Interviewer: The target is a FIMAH domain-containing protein from Paenibacillus, with this sequence: MNDGSANPVSKTFRFQVTTDPGSIQNLMARYTAAGDLGGPLVPQLTNALKQAQHQRDNGKSDQAVKHLRDFVKHLNNDALGGHVKDSVKAALNADAEFLIRAWRAGAE

The starting binder is this nanobody, numbered sequentially along its chain: QVQLQESGGGLVQAGGSLRLSCAASGNIFSNYVIGWYRQAPGKEREFVAGIDSRGTMYADSVKGRFTISRDNAKNTVYLQMNSLKPEDTAVYYCAAVSIQFLTRYWGQGTQVTVSS

Folding the sequences together gives this model.
């Protein structure tokens, strides 16, 4: 299949080998379509993902991780909790924390 | 701006089938999640099914009975509704959620009535 580095790459959305800000944004669009995510939380989360990707693309992985932590902060803001279903909040937290770990490990 | 036009609603007996269509202006599938929603009299509009470039989603109440699909060449999304029940009676709406901004654009709706 591949060399010894091995993510042999059958990408399914959440449970395979990679996550990035774009895949999280696509997932958020699906949650928005289902009515499980909305309100003022949407622009805050979207902006944090865009900034994280921008910093990553510029080789600034520690800054990119800071933007992912902003994403987590906004997602868990109790004042906005009525705009996200609990199961969706849990899933987005898991995806963001996975990405933070992956990007910190790559930057190490 | 995206424009959506639903068609295919009507009256059908319980146990029957109906296919709804949602024709869209221009190429929408790379930039939008397309969904079907329904609103019964006196109830809030609820999600039924959705589709994007990565796959499909269904509300639990319709799983196994309804199938969402698309024809990219026609910029059209379909909802095949099988084993219809009186509780499926509603106005059905098509909507598009932009991936970039998560904003939603609605069609005008088509009535589905399932008689016993």
């Amino acid at each position: 299949m591949n060399d010894g580095s091995a993510n042999p790459v059958s990408k399914t959305f959440r449970f395979q080998v990679t996550t990035d800000p774009g895949s999280i944004q696509n997932l958020m669009a699906r949650y928005t379509a289902a009515g499980d995510l909305g309100g003022p939380l949407v622009p805050q989360l979207t902006n944090a993902l865009k900034q994280a990707q921008h910093q990553r693309d510029n080789g600034k992985s520690d800054q990119a991780v800071k933007h992912l932590r902003d994403f987590v902060k906004h997602l868990n803001n109790d004042a906005l909790g009525g705009h996200v279903k609990d199961s969706v909040k849990a899933a987005l937290n898991a995806d963001a924390e996975f990405l933070i770990r992956a990007w910190r490990a790559g930057a190490e | 701006q995206v424009q959506l036009q639903e068609s295919g609603g009507g009256l059908v007996q319980a146990g029957g089938s109906l296919r709804l269509s949602c024709a869209a202006s221009g190429n929408i599938f790379s930039n939008y999640v397309i969904g079907w929603y329904r609103q019964a009299p006196g109830k809030e509009r609820e999600f039924v099914a959705g589709i994007d470039s990565r796959g499909t989603m269904y509300a639990d109440s319709v799983k196994g009975r309804f199938t969402i699909s698309r024809d990219n060449a026609k910029n059209t999304v379909y909802l095949q509704m099988n084993s219809l029940k009186p509780e499926d009676t509603a106005v059905y709406y098509c909507a598009a959620v932009s991936i970039q901004f998560l904003t939603r654009y609605w069609g005008q709706g088509t009535q589905v009535t399932v008689s016993s």

All structures and changes in binding here are computed, and none has been tested experimentally.

The first trial makes V33W and M57D in the binder. What happens?

Designer: Binder Val33 in CDR1 rests against target Ala29, Arg30 and Ala33, while Met57 in CDR2 touches that same arginine. Predicted affinity decreases sharply, and no reliable complex emerges. Tryptophan may be too bulky so close to the target helix, though the aspartate could also contribute. The starting design remains our template, the best design so far.

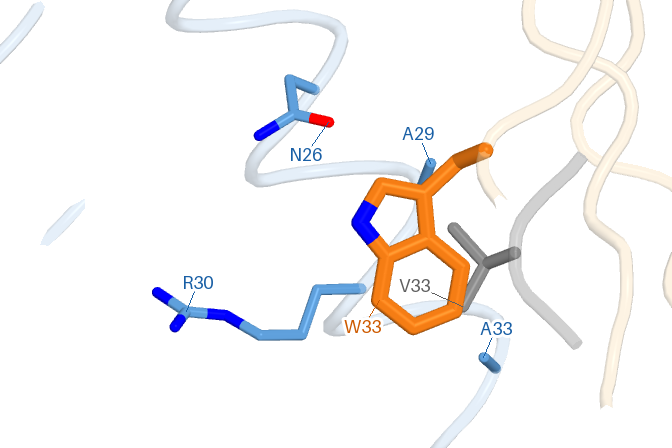
V33W beside target Asn26, Ala29, Arg30 and Ala33, with the old side chain gray, the new one orange and the target's residues blue. Throughout, dashed lines are the polar contacts of just the one model drawn; the text goes by what most predictions agree on, which may be fewer bonds.

Interviewer: What about D52W, R54Q and M57F, all in CDR2?

Designer: Binder Asp52 forms a salt bridge with target Arg30, which binder Met57 also touches, and binder Arg54 lies against target Asn26. The variant is predicted to bind far more weakly. It cannot be placed with confidence, so the contacts don't reveal which mutation is responsible.

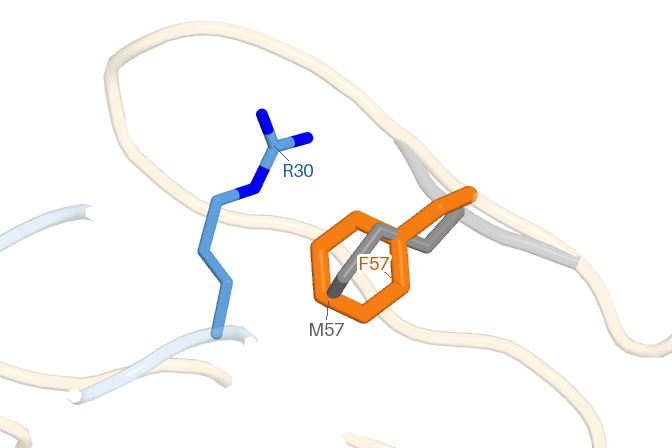
M57F near target Arg30, with the variant overlaid on the template's pose.

Interviewer: How do M57W and L102F fare?

Designer: Binder Met57 touches target Arg30, and Leu102 in CDR3 covers target Met28, Ala29 and Val42. Predicted affinity is essentially unchanged, so the template stays. Binder Trp57 adds target Phe13, and binder Phe102 adds target Gln25, Thr32 and Thr46. However, the binder shifts and its Val97 loses target Thr32, which may offset the gains.

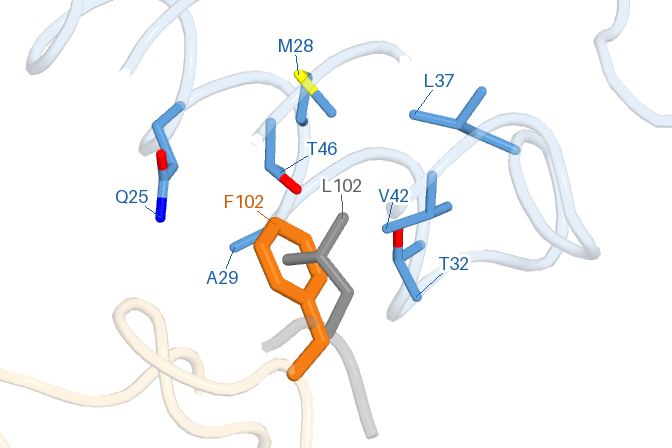
L102F among target Gln25, Met28, Ala29, Thr32, Leu37, Val42 and Thr46.

Interviewer: And D52S, R54L and F101V?

Designer: Binder Asp52 pairs with target Arg30, binder Arg54 meets target Asn26, and Phe101 in CDR3 grazes target Val42 and Lys50. There is a large decrease in predicted affinity, with no dependable binding geometry. Serine gives up the salt bridge and offers little packing in exchange, which is one possible cause.

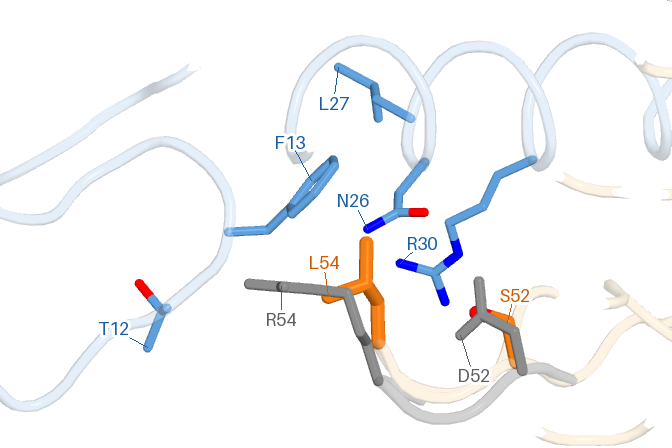
R54L and D52S overlaid on the template's pose, near target Thr12, Phe13, Asn26, Leu27 and Arg30.

Interviewer: The next trial has V33L, R54K and L102I.

Designer: Binder Val33 sits over target Ala29, Arg30 and Ala33, binder Arg54 by target Asn26, and binder Leu102 on the patch around target Met28. This version is predicted to bind much more weakly, and its placement is uncertain. Each mutation preserves chemical class, so exact shape may matter at one or more of these sites.

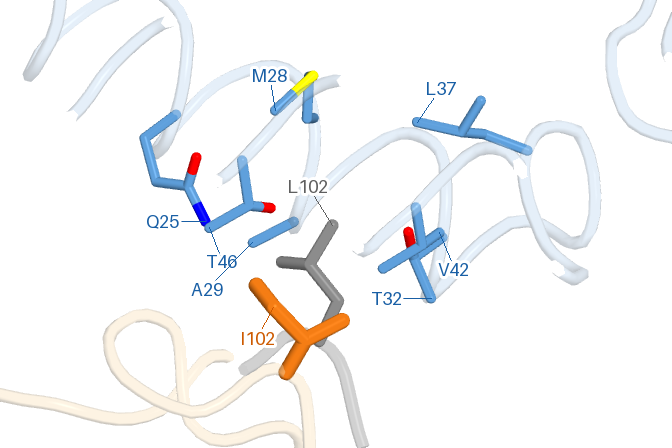
L102I overlaid on the template's pose, with target Gln25, Met28, Ala29, Thr32, Leu37, Val42 and Thr46.

Interviewer: What comes of N31K, M57F and S98L?

Designer: Asn31 in CDR1 and Ser98 in CDR3 have no consistent contact with the target, while binder Met57 leans on target Arg30. Predicted affinity increases, and this becomes the template. Binder Lys31 and Leu98 still make no lasting contact, and Phe57 lies against target Arg30. An aromatic ring can suit arginine's flat, charged group, but indirect effects of the other mutations may share the credit.

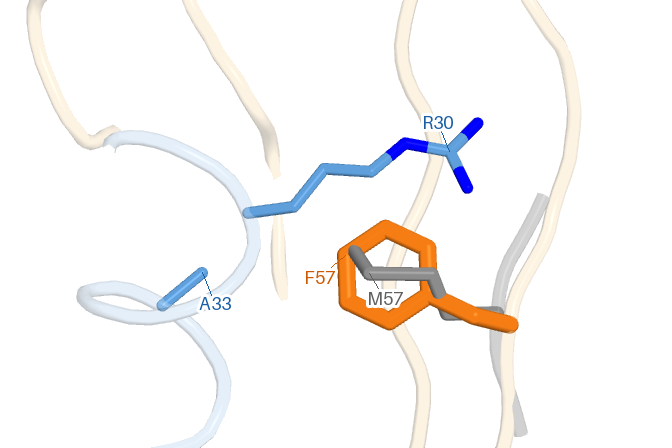
M57F beside target Arg30 and Ala33.

Interviewer: On that template, what do S30N and D52W do?

Designer: Ser30 in CDR1 has no steady partner, and binder Asp52 holds the salt bridge to target Arg30. The result is predicted to bind more tightly, so both mutations are carried forward. Binder Asn30 stays out of contact, but Trp52 spreads across target Asn26, Leu27 and Arg30, and binder Phe57 gains target Ala33. Broader packing plausibly outweighs the lost charge pair. D52W and M57F also appear in the second trial, whose loss may therefore reflect R54Q or the different surrounding sequence.

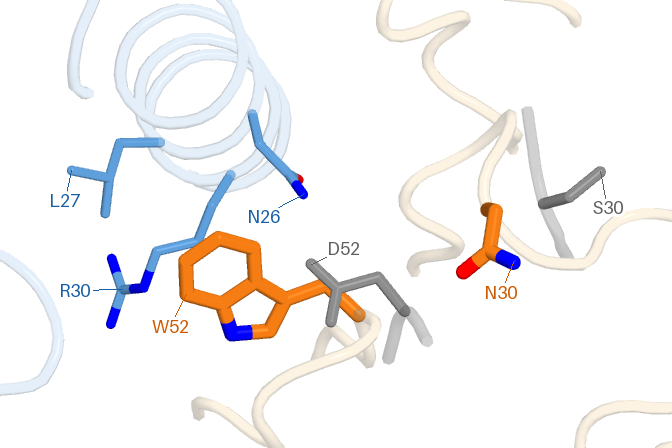
D52W and S30N, with target Asn26, Leu27 and Arg30.

Interviewer: What about F29S with Q100S?

Designer: Phe29 in CDR1 makes no regular contact, and Gln100 in CDR3 hydrogen-bonds through its backbone to target Gln25. Predicted affinity stays about level, and neither mutation is kept. Binder Ser100 retains that bond and adds a backbone bond to target Lys50. An interaction through the main chain probably leaves some freedom in the side chain.

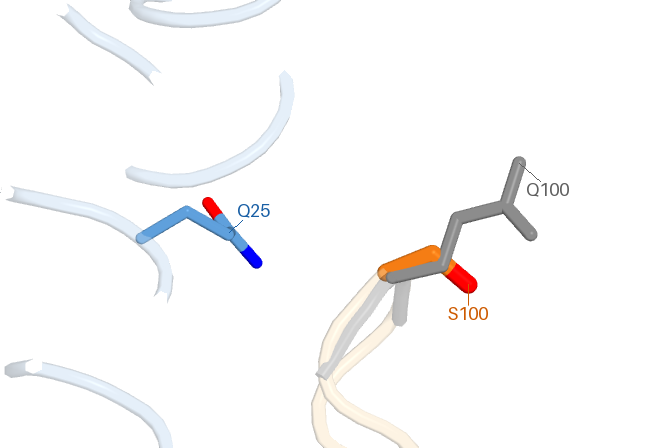
Q100S beside target Gln25.

Interviewer: Next are W52D, F57M and Q100E.

Designer: Binder Trp52 covers target Asn26, Leu27 and Arg30, binder Phe57 covers target Arg30, Ala33 and Ala34, and binder Gln100 bonds to target Gln25. Predicted affinity decreases. In the binder, Asp52 regains its salt bridge and Glu100 keeps the backbone bond, but Asp52 and Met57 touch only target Arg30. This supports the value of the aromatic pair, without separating it from Q100E.

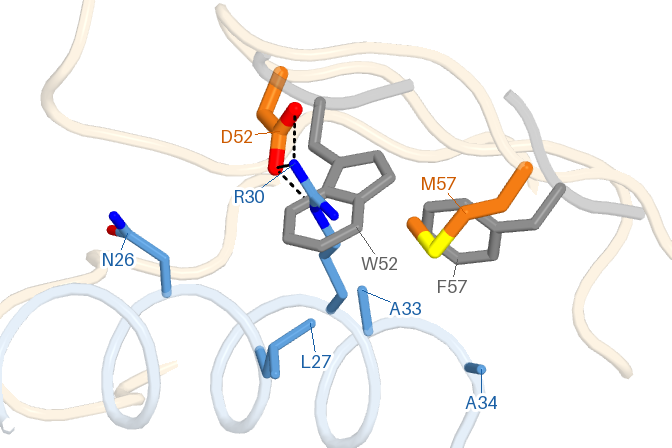
W52D and F57M, with target Asn26, Leu27, Arg30, Ala33 and Ala34.

Interviewer: How does the template respond to V33I, V97H, Q100T and F101D?

Designer: Binder Val33 and Val97 both contact target Ala29 and Ala33. Binder Gln100 bonds to target Gln25, and binder Phe101 skims target Gln25, Val42 and Lys50. The variant is predicted to bind far more weakly, with no trustworthy pose. Larger replacements for the valines may crowd the helix, although no mutation is isolated here.

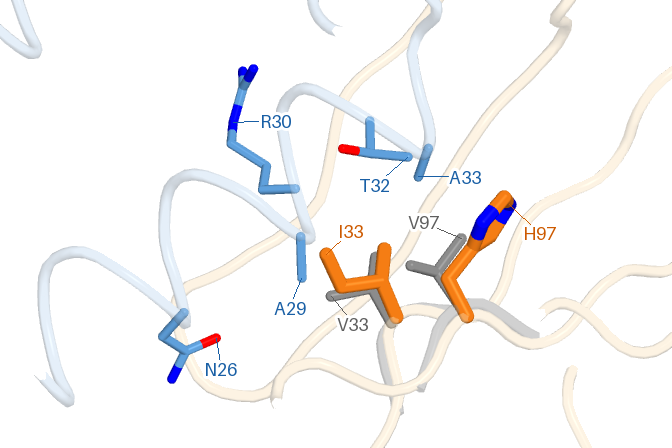
V33I and V97H overlaid on the template's pose, near target Asn26, Ala29, Arg30, Thr32 and Ala33.

Interviewer: And W52Y with I99L?

Designer: Binder Trp52 spans target Asn26, Leu27 and Arg30. Ile99 in CDR3 nestles against target Gln25, Asn26 and Ala29, with a backbone hydrogen bond to that glutamine. Predicted affinity decreases steeply, and the complex is poorly defined. The smaller ring may cover less surface, or leucine's different branching may spoil the fit.

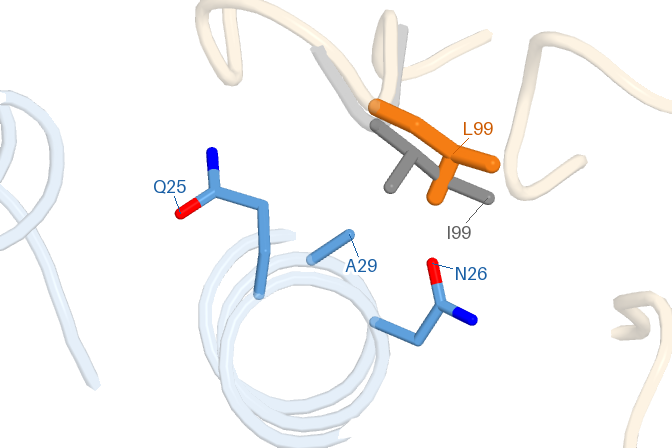
I99L beside target Gln25, Asn26 and Ala29.

Interviewer: What follows from W52D, F57M, L102M and R104K?

Designer: The binder's Trp52 and Phe57 share target Arg30, its Leu102 meets target Met28, Ala29 and Val42, and its Arg104 hydrogen-bonds to the backbone of target Thr32 and Ala33. This combination is predicted to bind much more weakly and has no convincing placement. The same two reversions retain a pose alongside Q100E, so L102M or R104K probably adds to the loss.

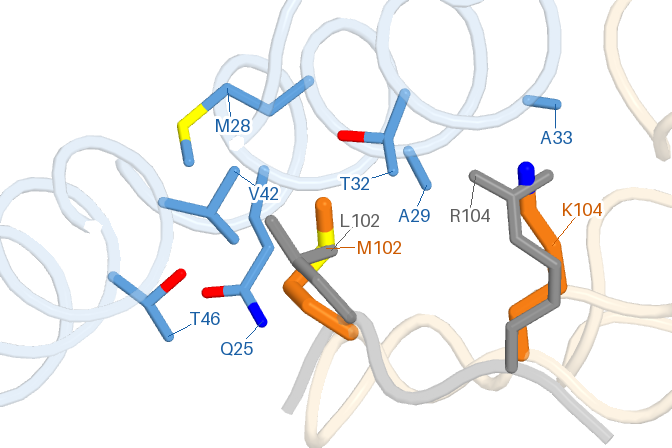
L102M and R104K, with target Gln25, Met28, Ala29, Thr32, Ala33, Val42 and Thr46.

Interviewer: What about I99P and L102S in CDR3?

Designer: Together, binder Ile99 and Leu102 cover target Gln25, Asn26, Met28, Ala29 and Val42. Predicted affinity decreases greatly. The binder docks differently, with its Pro99 against target Thr32 and Val42, and both new residues bonding to the backbone of target Gly39. Proline constrains the loop and serine removes hydrophobic surface, either of which could undo the original fit.

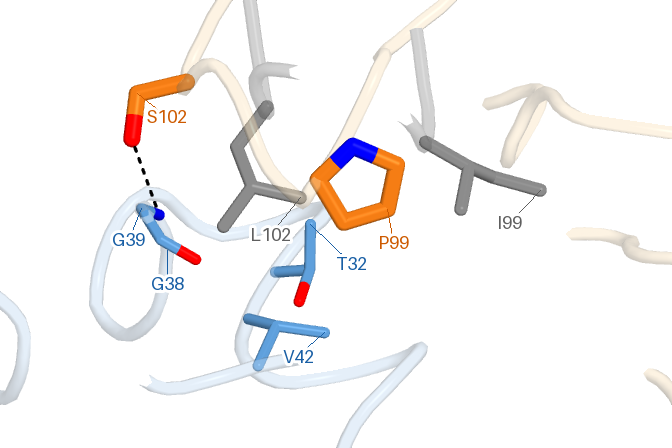
I99P and L102S near target Thr32, Gly38, Gly39 and Val42, with the template overlaid on the variant's pose.

Interviewer: And F57L with I99V?

Designer: Binder Phe57 lies over target Arg30, Ala33 and Ala34, and binder Ile99 over target Gln25, Asn26 and Ala29. The variant is predicted to bind far more weakly, and no clear pose emerges. Both replacements are hydrophobic but smaller, suggesting that filling the space matters at one or both sites.

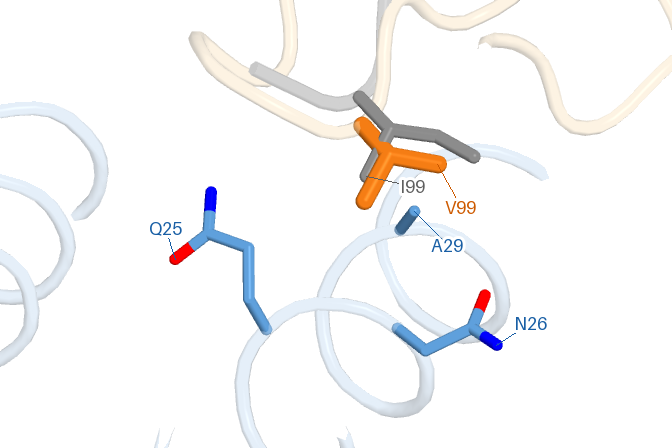
I99V beside target Gln25, Asn26 and Ala29.

Interviewer: The next trial combines I34V, Q100E, F101D and T103N.

Designer: Binder Ile34 and Thr103 have no persistent contacts. Binder Gln100 bonds to target Gln25, and binder Phe101 only brushes target Gln25, Val42 and Lys50. This design is predicted to bind more tightly and becomes the template. In the binder, Val34 and Asn103 remain out of contact, Glu100 keeps the backbone bond, and Asp101 grazes target Gln25 and Val42. The contacts don't explain the gain. Negative charge near target Lys50 might help, but no salt bridge appears.

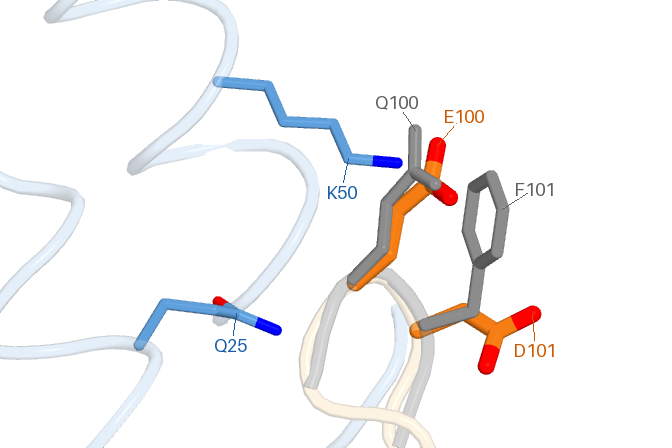
Q100E and F101D, with target Gln25 and Lys50.

Interviewer: From there, what do V33H, F57Q and L102Y do?

Designer: Binder Val33, Phe57 and Leu102 form a nonpolar surface against target Met28, Ala29, Arg30, Ala33, Ala34 and Val42. A large decrease in predicted affinity follows, leaving the orientation unresolved. All three mutations introduce polar groups, which may be costly to bury without partners.

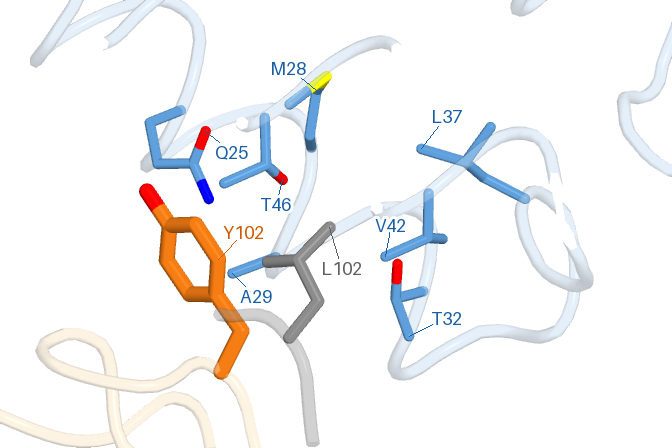
L102Y overlaid on the template's pose, among target Gln25, Met28, Ala29, Thr32, Leu37, Val42 and Thr46.

Interviewer: How about W52R, R54H, F57Y and E100S?

Designer: The binder's Trp52 and Phe57 both contact target Arg30, its Arg54 just reaches target Leu27, and its Glu100 bonds to target Gln25. The variant is predicted to bind much more weakly, without a credible complex. W52R would put a positive charge beside target Arg30, making repulsion one plausible cause.

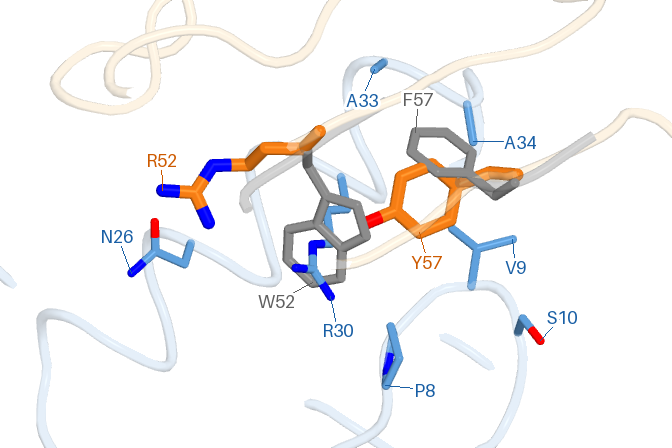
F57Y and W52R, with target Pro8, Val9, Ser10, Asn26, Arg30, Ala33 and Ala34.

Interviewer: What happens with R54F, F57M, I99P and E100G?

Designer: Binder Arg54 grazes target Leu27, binder Phe57 covers target Arg30, Ala33 and Ala34, and binder Ile99 and Glu100 make backbone bonds to target Gln25. Predicted affinity decreases sharply. The binder moves to another surface, with its Phe54 near target Asn93, its Met57 near target Lys89, its Pro99 on target Phe98 and its Gly100 bonded to target Asp95. Both trials containing I99P change the pose, suggesting that proline disrupts CDR3.

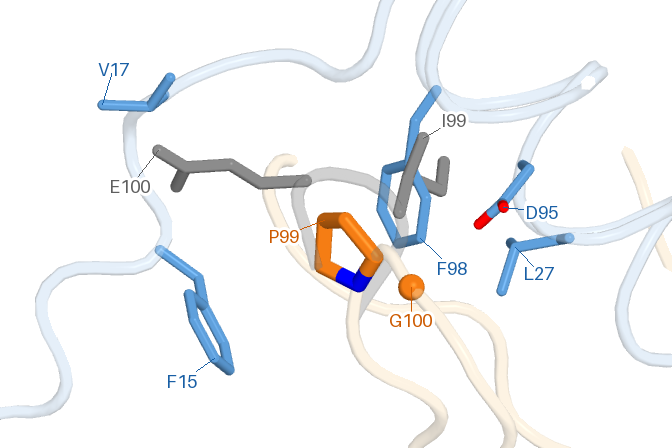
I99P and E100G near target Phe15, Val17, Leu27, Asp95 and Phe98, with the template overlaid on the variant's pose.

Interviewer: And V33W, R54Q, F57E and R104S?

Designer: The binder's Val33 and Phe57 share target Arg30 and Ala33, its Arg54 skims target Leu27, and its Arg104 bonds to the backbone of target Thr32. This variant is predicted to bind more weakly. In a different pose, binder Trp33 meets target Gly39, Pro40 and Pro43, binder Glu57 meets target Gly38 and Gly39, and binder Ser104 has no steady partner. As in the first trial, tryptophan may not fit the valine's space.

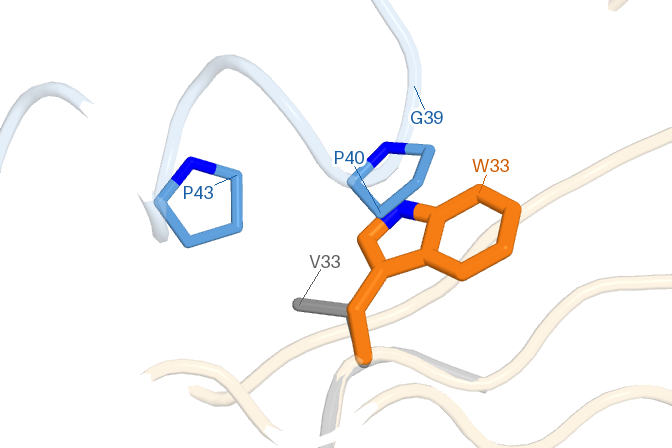
V33W near target Gly39, Pro40 and Pro43, with the template overlaid on the variant's pose.

Interviewer: Which design is best overall?

Designer: The template carrying S30N, N31K, I34V, D52W, M57F, S98L, Q100E, F101D and T103N. It is predicted to bind far more tightly than the starting nanobody, with a confidently modelled interface. Its sequence is: QVQLQESGGGLVQAGGSLRLSCAASGNIFNKYVVGWYRQAPGKEREFVAGIWSRGTFYADSVKGRFTISRDNAKNTVYLQMNSLKPEDTAVYYCAAVLIEDLNRYWGQGTQVTVSS

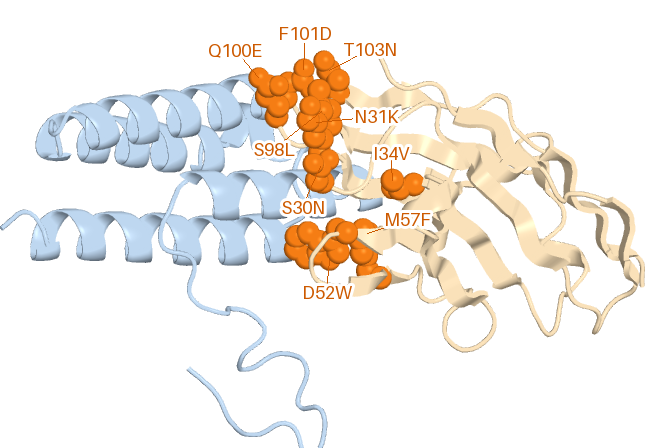
The whole final complex, with the target pale blue, the binder pale orange and side chains that differ from the start as orange spheres.

Interviewer: What does this target want from a binder?

Designer: The predictions favor close packing along the target's helical surface from Gln25 to Ala34. Around target Arg30, they prefer the binder's aromatic Trp52 and Phe57 to the original aspartate and methionine, despite the lost salt bridge. Over target Ala29 and Ala33, they favor the compact binder Val33 and Val97, with Ile99 and Leu102 extending the hydrophobic surface.

The binder's framework contributes too, with Tyr37 bonding to the backbone of target Ala33 and Phe47 covering target Ala33 and Ala34. Binder Arg104 bonds to the backbone of target Thr32, and the backbone at binder positions 99 and 100 engages target Gln25. Acidic side chains are accommodated at binder positions 100 and 101.

The predictions argue against enlarging binder Val33, placing positive charge at position 52, replacing Ile99, or adding polar groups to the nonpolar contacts. Because every trial combines mutations, these preferences at single positions remain inferences.